Antibody replacements against a Haloarchaeobius winged helix-turn-helix protein

The starting design is an antibody Fv facing a winged helix-turn-helix domain-containing protein from Haloarchaeobius. All structures and outcomes here are computed, not measured.

Target: MSAHQSFDPPLTQALAYPARVAILGILVERHDERLGASEVATEADLSPSTFHDHRDALIGLGLMEKHDGEGYPSYSLADTEQTAILRELNTVLSRLYAEQEDFSASVEEFVE

Starting design: VH: DVQLQESGPSLVKPSQTLSLTCSVTGDSITSGSWSWIRKFPGNRLEYMGYVSKSGKTDYNPSLKSRISITRDTSKNQYYLDLNSVTTEDTATYYCANGNLEYWGQGTLVTVSA VL: DIVLTQSPATLSVTPGNSVSLSCRASQSVYDYLHWYQQKSHESPRLLIKYVSESLSGIPSRFRGRGRGTRFRLSINSVETEDFGMYFCQQVEEPHSTFGGGTKLEIK

Modelled complex:
């Protein structure tokens, strides 16, 4: 069964792949850097094959950028409207998860 | 456009150091990475190593104990030093940019007693 | 190291006919493969990067295809200027490797 079709909402068509989200998570956290495919895959806990299955789609969506020039290709978060939004979302989620950790710790203390 | 040209000796004796220069015009040597490649008799190509934009080097493991690639940004040149050569190092040596789009004309170096 | 095996070693062709040159990698290099032409007394010339991306000025009769471990360079209607050596190169890792080459010669 195809995971995503032309009738799906845009976010589903783009991001309903755990591998893409994992790749983007690494690229957002290291947005100033150019990384080799192996390095991105390792940090995202993916095989190199899985990275390459999603590479062209992420580039086509303006989420990832390929760089030549060092004798081998490297990749970074693209500099686009959509990635600026992703970086802001990541900041907000980081704050929300920190707040949820504090609440969960407080609830455990109370129940115990 | 970027142009590269190799220079250096055409004959080197065994156990000596082979030293070559690549002169780069049309671009600053600090804005890209730069490579050395050699072609043996019998048409086998070997990638020897490069110096990156930041000045870091990466060498072919088979040469790592003998090879040094350096650059002089004031002269817009980079260099190959290959120590302790033998007759097996006889080859045509090429300099090239990092993605191998631009090559020098090549210089034949013969290692002979 | 990643070994690239090119076949055939020599390919004889009459101008006007089409040929296909093979490059096989010992492990997947995905689409990180380039093709070079080298004529006698010249430096190698990058023809195609990343399997199928032709450089500016390369005649359209040169076409690459493949992915993973199997790659081909096709030359449709070979011209007399096409004779020479052809090399594949993998660029998946920083220190890349070349195939042993295919000599394209007149039949």
């Amino acid at each position: 069964m195809s995971a995503h079709q032309s009738f799906d909402p845009p976010l589903t068509q783009a991001l309903a792949y755990p591998a893409r989200v994992a790749i983007l998570g690494i690229l957002v956290e290291r947005h100033d850097e150019r990384l080799g495919a192996s390095e991105v895959a390792t940090e995202a806990d993916l095989s190199p094959s899985t990275f390459h299955d999603h590479r062209d789609a992420l580039i086509g969506l303006g989420l990832m950028e390929k760089h030549d020039g060092e004798g081998y290709p490297s990749y970074s978060l693209a500099d686009t409207e959509q990635t600026a939004i992703l970086r802001e979302l990541n900041t907000v989620l980081s704050r929300l998860y920190a707040e949820q950790e504090d609440f969960s710790a407080s609830v455990e203390e109370f129940v115990e | 456009d970027v142009q590269l040209q190799e220079s250096g000796p055409s004959l080197v004796k065994p156990s000596q150091t082979l030293s070559l220069t690549c002169s780069v015009t049309g671009d600053s040597i600090t804005s890209g990475s730069w490579s050395w490649i050699r072609k043996f008799p019998g048409n086998r190509l070997e990638y020897m190593g490069y110096v990156s934009k930041s000045g870091k080097t990466d060498y072919n493991p088979s040469l790592k104990s003998r090879i040094s690639i350096t650059r002089d940004t004031s002269k817009n040149q980079y260099y190959l030093d290959l120590n302790s050569v033998t007759t097996e190092d006889t080859a045509t040596y090429y300099c090239a940019n990092g993605n191998l789009e631009y090559w020098g004309q090549g210089t034949l170096v013969t290692v002979s007693a | 190291d990643i070994v690239l095996t090119q076949s055939p070693a020599t390919l004889s062709v009459t101008p006007g006919n089409s040929v296909s040159l093979s490059c096989r990698a010992s492990q997947s290099v995905y689409d990180y493969l380039h093709w070079y032409q080298q004529k006698s007394h010249e430096s190698p010339r990058l023809l195609i990067k990343y399997v199928s991306e032709s450089l500016s000025g390369i005649p359209s009769r040169f076409r690459g295809r493949g992915r993973g471990t199997r790659f081909r360079l096709s030359i449709n209607s070979v011209e007399t200027e096409d004779f020479g050596m052809y090399f594949c190169q993998q660029v998946e890792e920083p220190h890349s490797t070349f195939g042993g080459g295919t000599k394209l010669e007149i039949k």

HC and LC mark the binder's heavy and light chains, each numbered sequentially. LC Y30, D31 and Y32 meet the target's helical stretch from P48 to R55. LC K49 and Y50 engage target D68, while HC S33, HC G98 and LC P94 touch the target loop from G69 to Y72. Each trial is compared with the incumbent, the best design so far.

1. Does HC N to D at position 99, with E to D at 101, enhance affinity? Prediction: No, greatly diminished. HC N99 only brushes target G69 and G71, and HC E101 has no steady contact. The variant has no reliable placement, and these sparse contacts do not explain why.

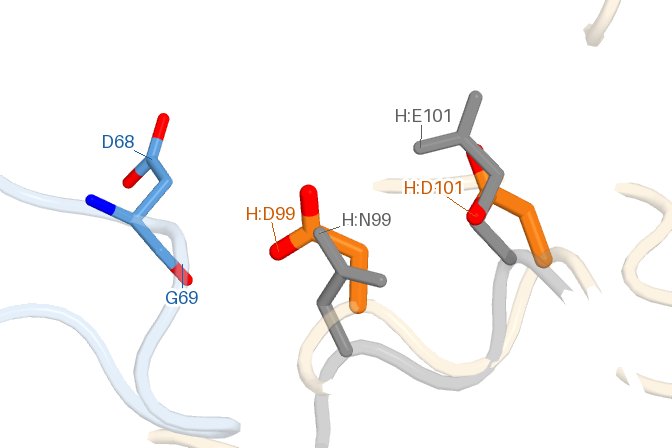
HC N to D at 99 and E to D at 101 near target D68 and G69, with old side chains gray, new ones orange and target residues blue. Each close-up shows one of several predicted models, with close polar atoms joined by dashes; the description keeps to bonds found in a majority of the models.

2. With HC G to H at position 32, S to A at 33 and N to D at 99, plus LC E to L at 92, is the complex more or less stable? Prediction: More stable; this becomes the incumbent. HC D99 hydrogen-bonds to the backbone of target G69 and G71, despite the like charge of target D68. HC A33 still rests against target E70 but loses serine's bond to G69. The other two positions make no steady contact. No replacement earns sole credit, but trial 1's failure evidently involves more than HC D99 alone.

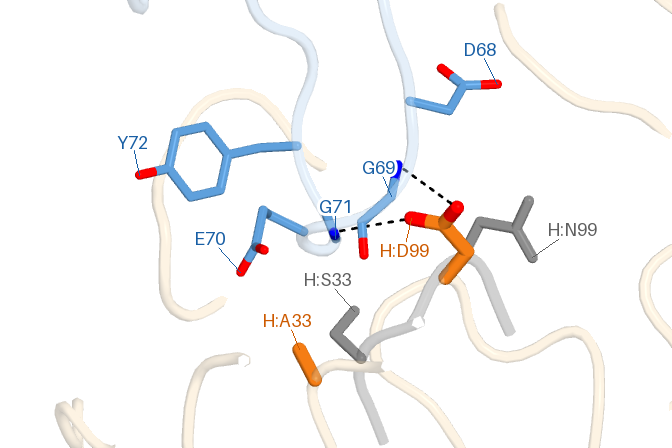
HC N to D at 99 and S to A at 33 beside target D68 through Y72.

3. Would ordering HC Y to F at position 50 and G to S at 98, plus LC Y to W at 32 and Y to H at 50, give a better binder? Prediction: No, a much worse binder. No dependable pose emerges. In the incumbent, LC Y32 hydrogen-bonds to target H52 and Y75, and LC Y50 to D68. Other rings may not reproduce that geometry.

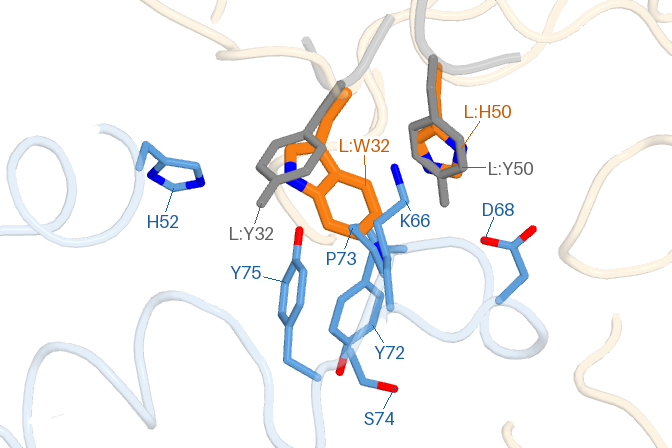
LC Y to W at 32 and Y to H at 50, overlaid on the earlier pose near target H52, D68 and Y75.

4. Does HC G to S at position 98, with LC Y to L at 30, Y to F at 32 and Y to D at 50, enhance affinity? Prediction: No, sharply diminished. The docking becomes uncertain. Phenylalanine lacks LC Y32's hydroxyl, leucine removes a ring lying against target S49 and H52, and aspartate may repel target D68.

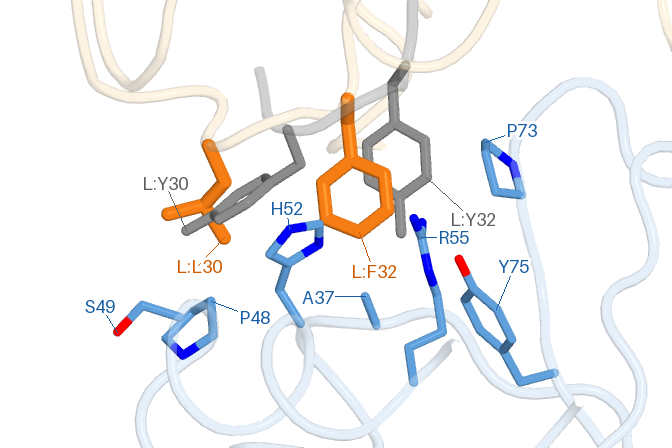
LC Y to F at 32 and Y to L at 30 near target S49, H52 and Y75.

5. With HC Y to Q at position 50, plus LC D to N at 31, Y to E at 32 and Y to F at 50, is the complex more or less stable? Prediction: Far less stable. No convincing arrangement remains. Neutral asparagine cannot keep LC D31's salt bridge to target R55, and the LC tyrosine hydroxyls go too, so the cause may be shared.

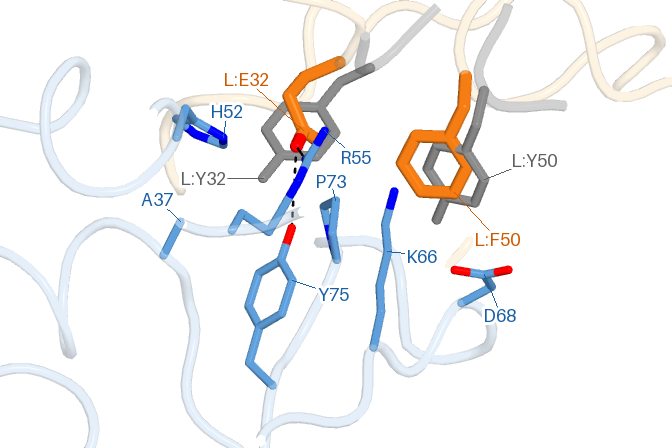
LC Y to E at 32 and Y to F at 50 near target H52, D68 and Y75.

6. Would ordering LC D to S at position 31 give a better binder? Prediction: No, a far worse binder. This replacement alone leaves the pose unresolved. Pairing with target R55 apparently matters more than escaping the like charge of nearby target D56.

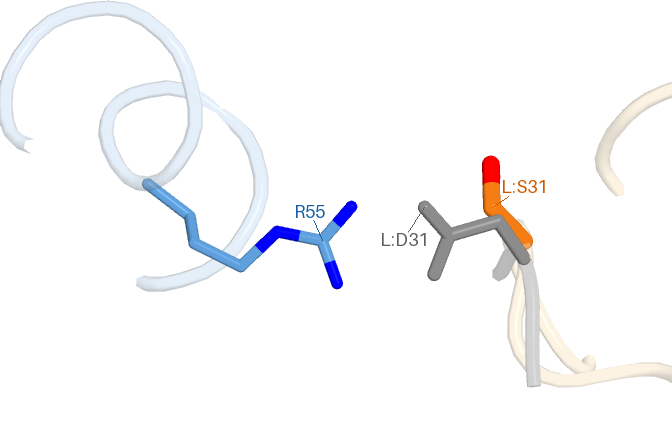
LC D to S at 31, overlaid on the earlier pose beside target R55.

7. Does HC A to I at position 33 and S to L at 52, with LC Y to I at 30 and V to L at 91, enhance affinity? Prediction: No, greatly diminished. The variant finds no trustworthy fit. Larger hydrophobic groups may crowd the target loop from E70 to P73, while isoleucine removes LC Y30's flat ring from the helix.

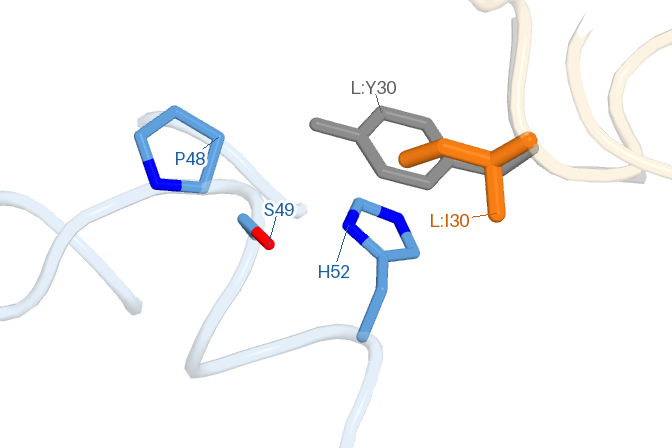
LC Y to I at 30, overlaid on the earlier pose near target P48, S49 and H52.

8. With HC A to Y at position 33, K to R at 53 and D to N at 99, plus LC E to T at 93, is the complex more or less stable? Prediction: Much less stable. Its placement is unclear. HC A33 and K53 both lie against target E70, where added bulk may not fit, and HC D99's backbone-bonding carboxylate is gone.

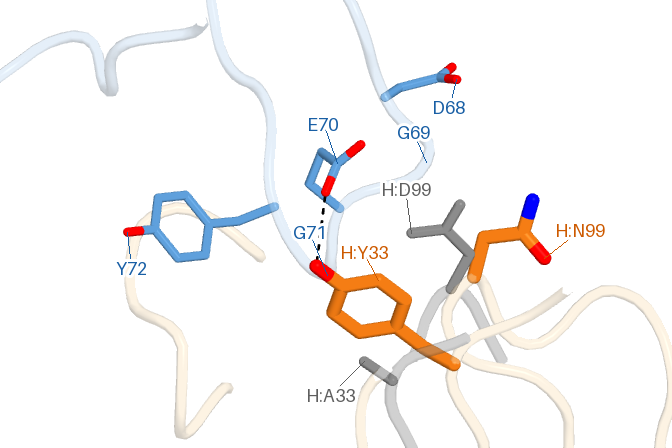
HC D to N at 99 and A to Y at 33 beside target D68 through Y72.

9. Would ordering HC Y to H at position 50 and G to T at 98, plus LC D to Q at 31 and V to M at 91, give a better binder? Prediction: No, a much worse binder. No settled pose appears. Losing the charge opposite target R55 could suffice, as trial 6 suggests; threonine may also crowd target G71.

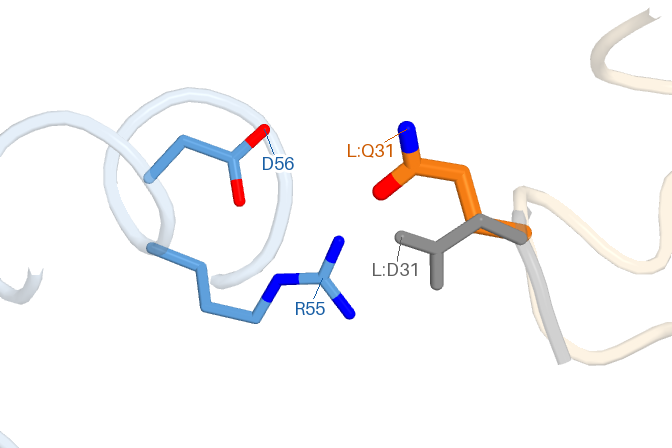
LC D to Q at 31, overlaid on the earlier pose near target R55 and D56.

10. Does HC S to N at position 52, with LC E to D at 93, enhance affinity? Prediction: Yes, enhanced; the pair enters the incumbent. As before, these positions only graze target E70 and Y72, respectively. Elsewhere, LC Y30 gains packing against target P48 and LC V91 against G71, suggesting an indirect improvement in seating.

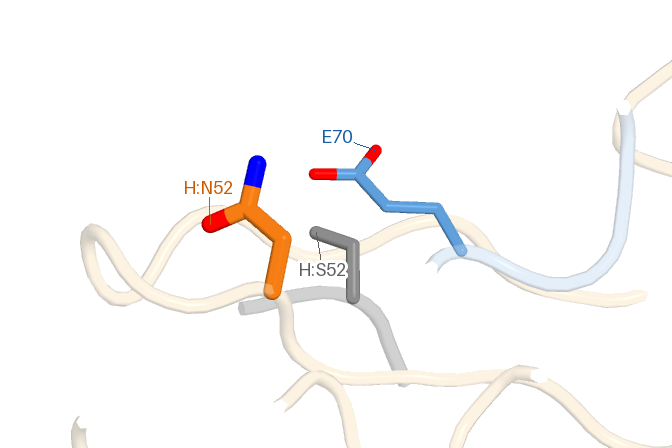
HC S to N at 52 beside target E70.

11. With LC D to T at position 93, is the complex more or less stable? Prediction: Less stable. Either residue merely skims target Y72, but LC V91 loses its packing against target G71. Aspartate may help position its own loop.

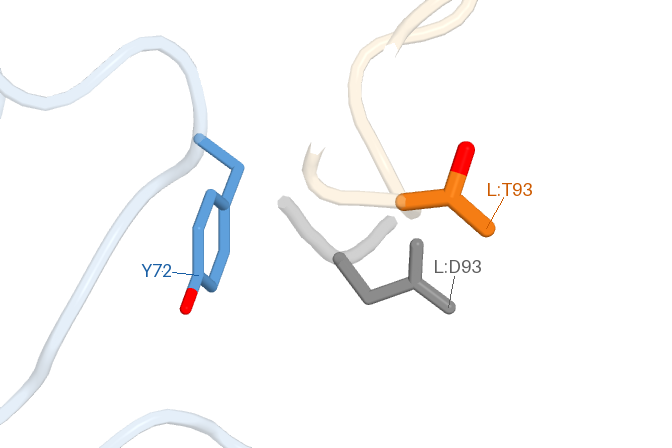
LC D to T at 93 beside target Y72.

12. Would ordering HC Y to L at position 50, plus LC Y to F at 30, V to P at 91 and D to E at 93, give a better binder? Prediction: No, a worse binder. LC F30 keeps the helix packing but not the bond to target S49's backbone. HC L50 drops tyrosine's bond to target E70, and HC G98 and D99 lose theirs to G71. LC P91 shifts to target P73, and LC E93 gains contacts with target S38 and Y72, apparently without compensating.

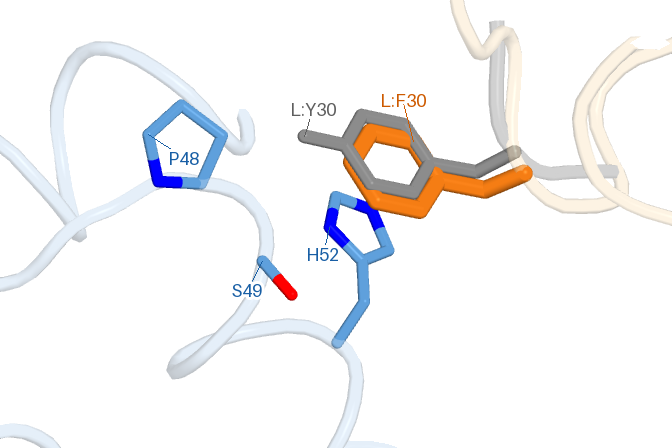
LC Y to F at 30 against target P48, S49 and H52.

13. Does HC N to H at position 52, with LC Y to Q at 30, enhance affinity? Prediction: No, sharply diminished. The complex has no credible pose. HC N52 hardly reaches target E70, whereas LC Y30 covers target P48, S49 and H52, making the lost ring the likelier cause.

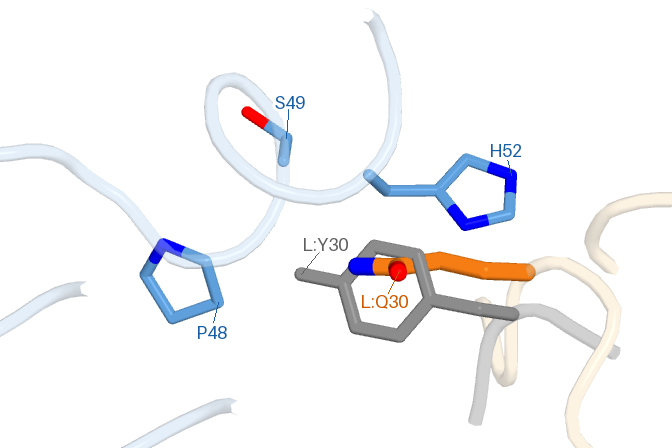
LC Y to Q at 30 near target P48, S49 and H52.

14. With LC Y to Q at position 32 and P to Y at 94, is the complex more or less stable? Prediction: Far less stable. The docking is again uncertain. LC Y32 ties target H52 and R55 to P73 and Y75, a span glutamine probably cannot fill. LC P94's packing against target Y72 is also at stake.

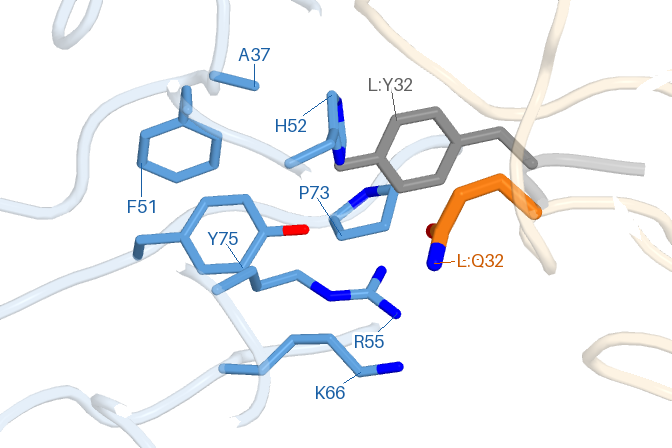
LC Y to Q at 32 among target H52, R55, P73 and Y75.

15. Would ordering HC D to T at position 99 give a better binder? Prediction: No, a worse binder. Threonine still touches target G69 but loses the backbone hydrogen bonds to G69, E70 and G71; HC G98 and LC V91 also release G71. A carboxylate is a strong hydrogen-bond acceptor, which seemingly outweighs repulsion from target D68.

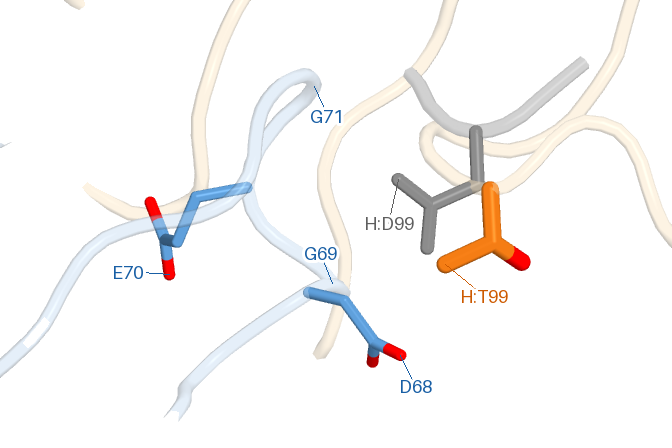
HC D to T at 99 beside target D68 through G71.

16. Does HC G to K at position 98, with LC Y to V at 30, D to E at 31 and Y to T at 50, enhance affinity? Prediction: No, greatly diminished. No reliable fit results. Lysine adds bulk where HC G98 bonds backbone to backbone with target G71, and threonine probably cannot cover target K66, D68 and P73 as LC Y50 does.

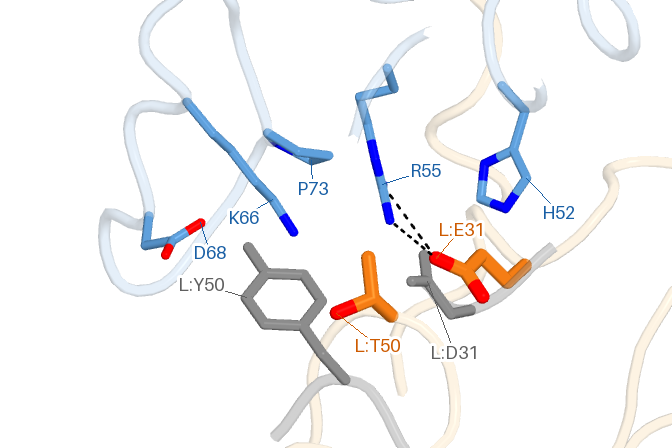
LC Y to T at 50 and D to E at 31 near target R55, K66, D68 and P73.

17. With LC D to E at position 31, is the complex more or less stable? Prediction: Much less stable. The salt bridge to target R55 survives, and hydrogen bonds even appear elsewhere, so the contacts do not explain the drop. With trial 6, this suggests that length matters as well as charge.

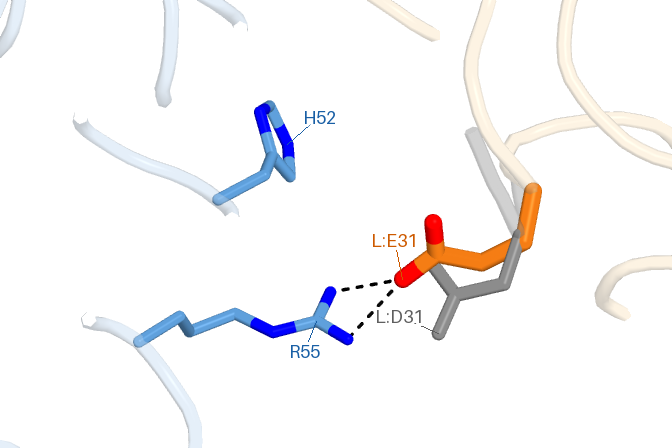
LC D to E at 31 near target H52 and R55.

18. Would ordering HC D to Y at position 58 give a better binder? Prediction: Yes, a better binder, and the new incumbent. Neither residue steadily contacts the target, but HC N52 gains a hydrogen bond to target E70. Removing a negative charge may help the approach to this acidic loop.

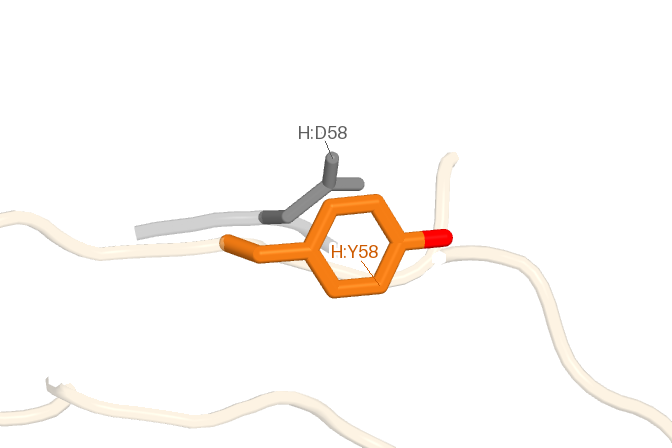
HC D to Y at 58, with no target residue close enough to draw.

The overall best carries the replacements from trials 2, 10 and 18. It is predicted to be far better than the start, with moderate confidence in its interface.

Final design: VH: DVQLQESGPSLVKPSQTLSLTCSVTGDSITSHAWSWIRKFPGNRLEYMGYVNKSGKTYYNPSLKSRISITRDTSKNQYYLDLNSVTTEDTATYYCANGDLEYWGQGTLVTVSA VL: DIVLTQSPATLSVTPGNSVSLSCRASQSVYDYLHWYQQKSHESPRLLIKYVSESLSGIPSRFRGRGRGTRFRLSINSVETEDFGMYFCQQVLDPHSTFGGGTKLEIK

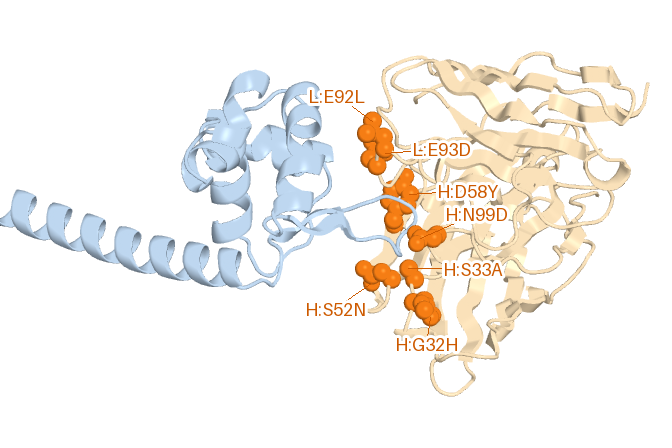
The final complex, target pale blue and binder pale orange, with side chains changed from the start as orange spheres.

Against this target, the predictions favor aspartate at LC 31 for target R55, aspartate at HC 99 for the target's G69 to G71 backbone, and aspartate over threonine at LC 93. Tyrosine at HC 58 appears to help indirectly. They also favor keeping LC Y30 and Y32 on the helix, LC K49 and Y50 at target D68, HC Y50 and N52 bonded to E70, and compact HC A33, HC G98, LC V91 and LC P94 along the target loop, though none of these is tested alone. They disfavor removing the LC tyrosine rings, adding bulk against that loop, and neutralizing or lengthening LC D31.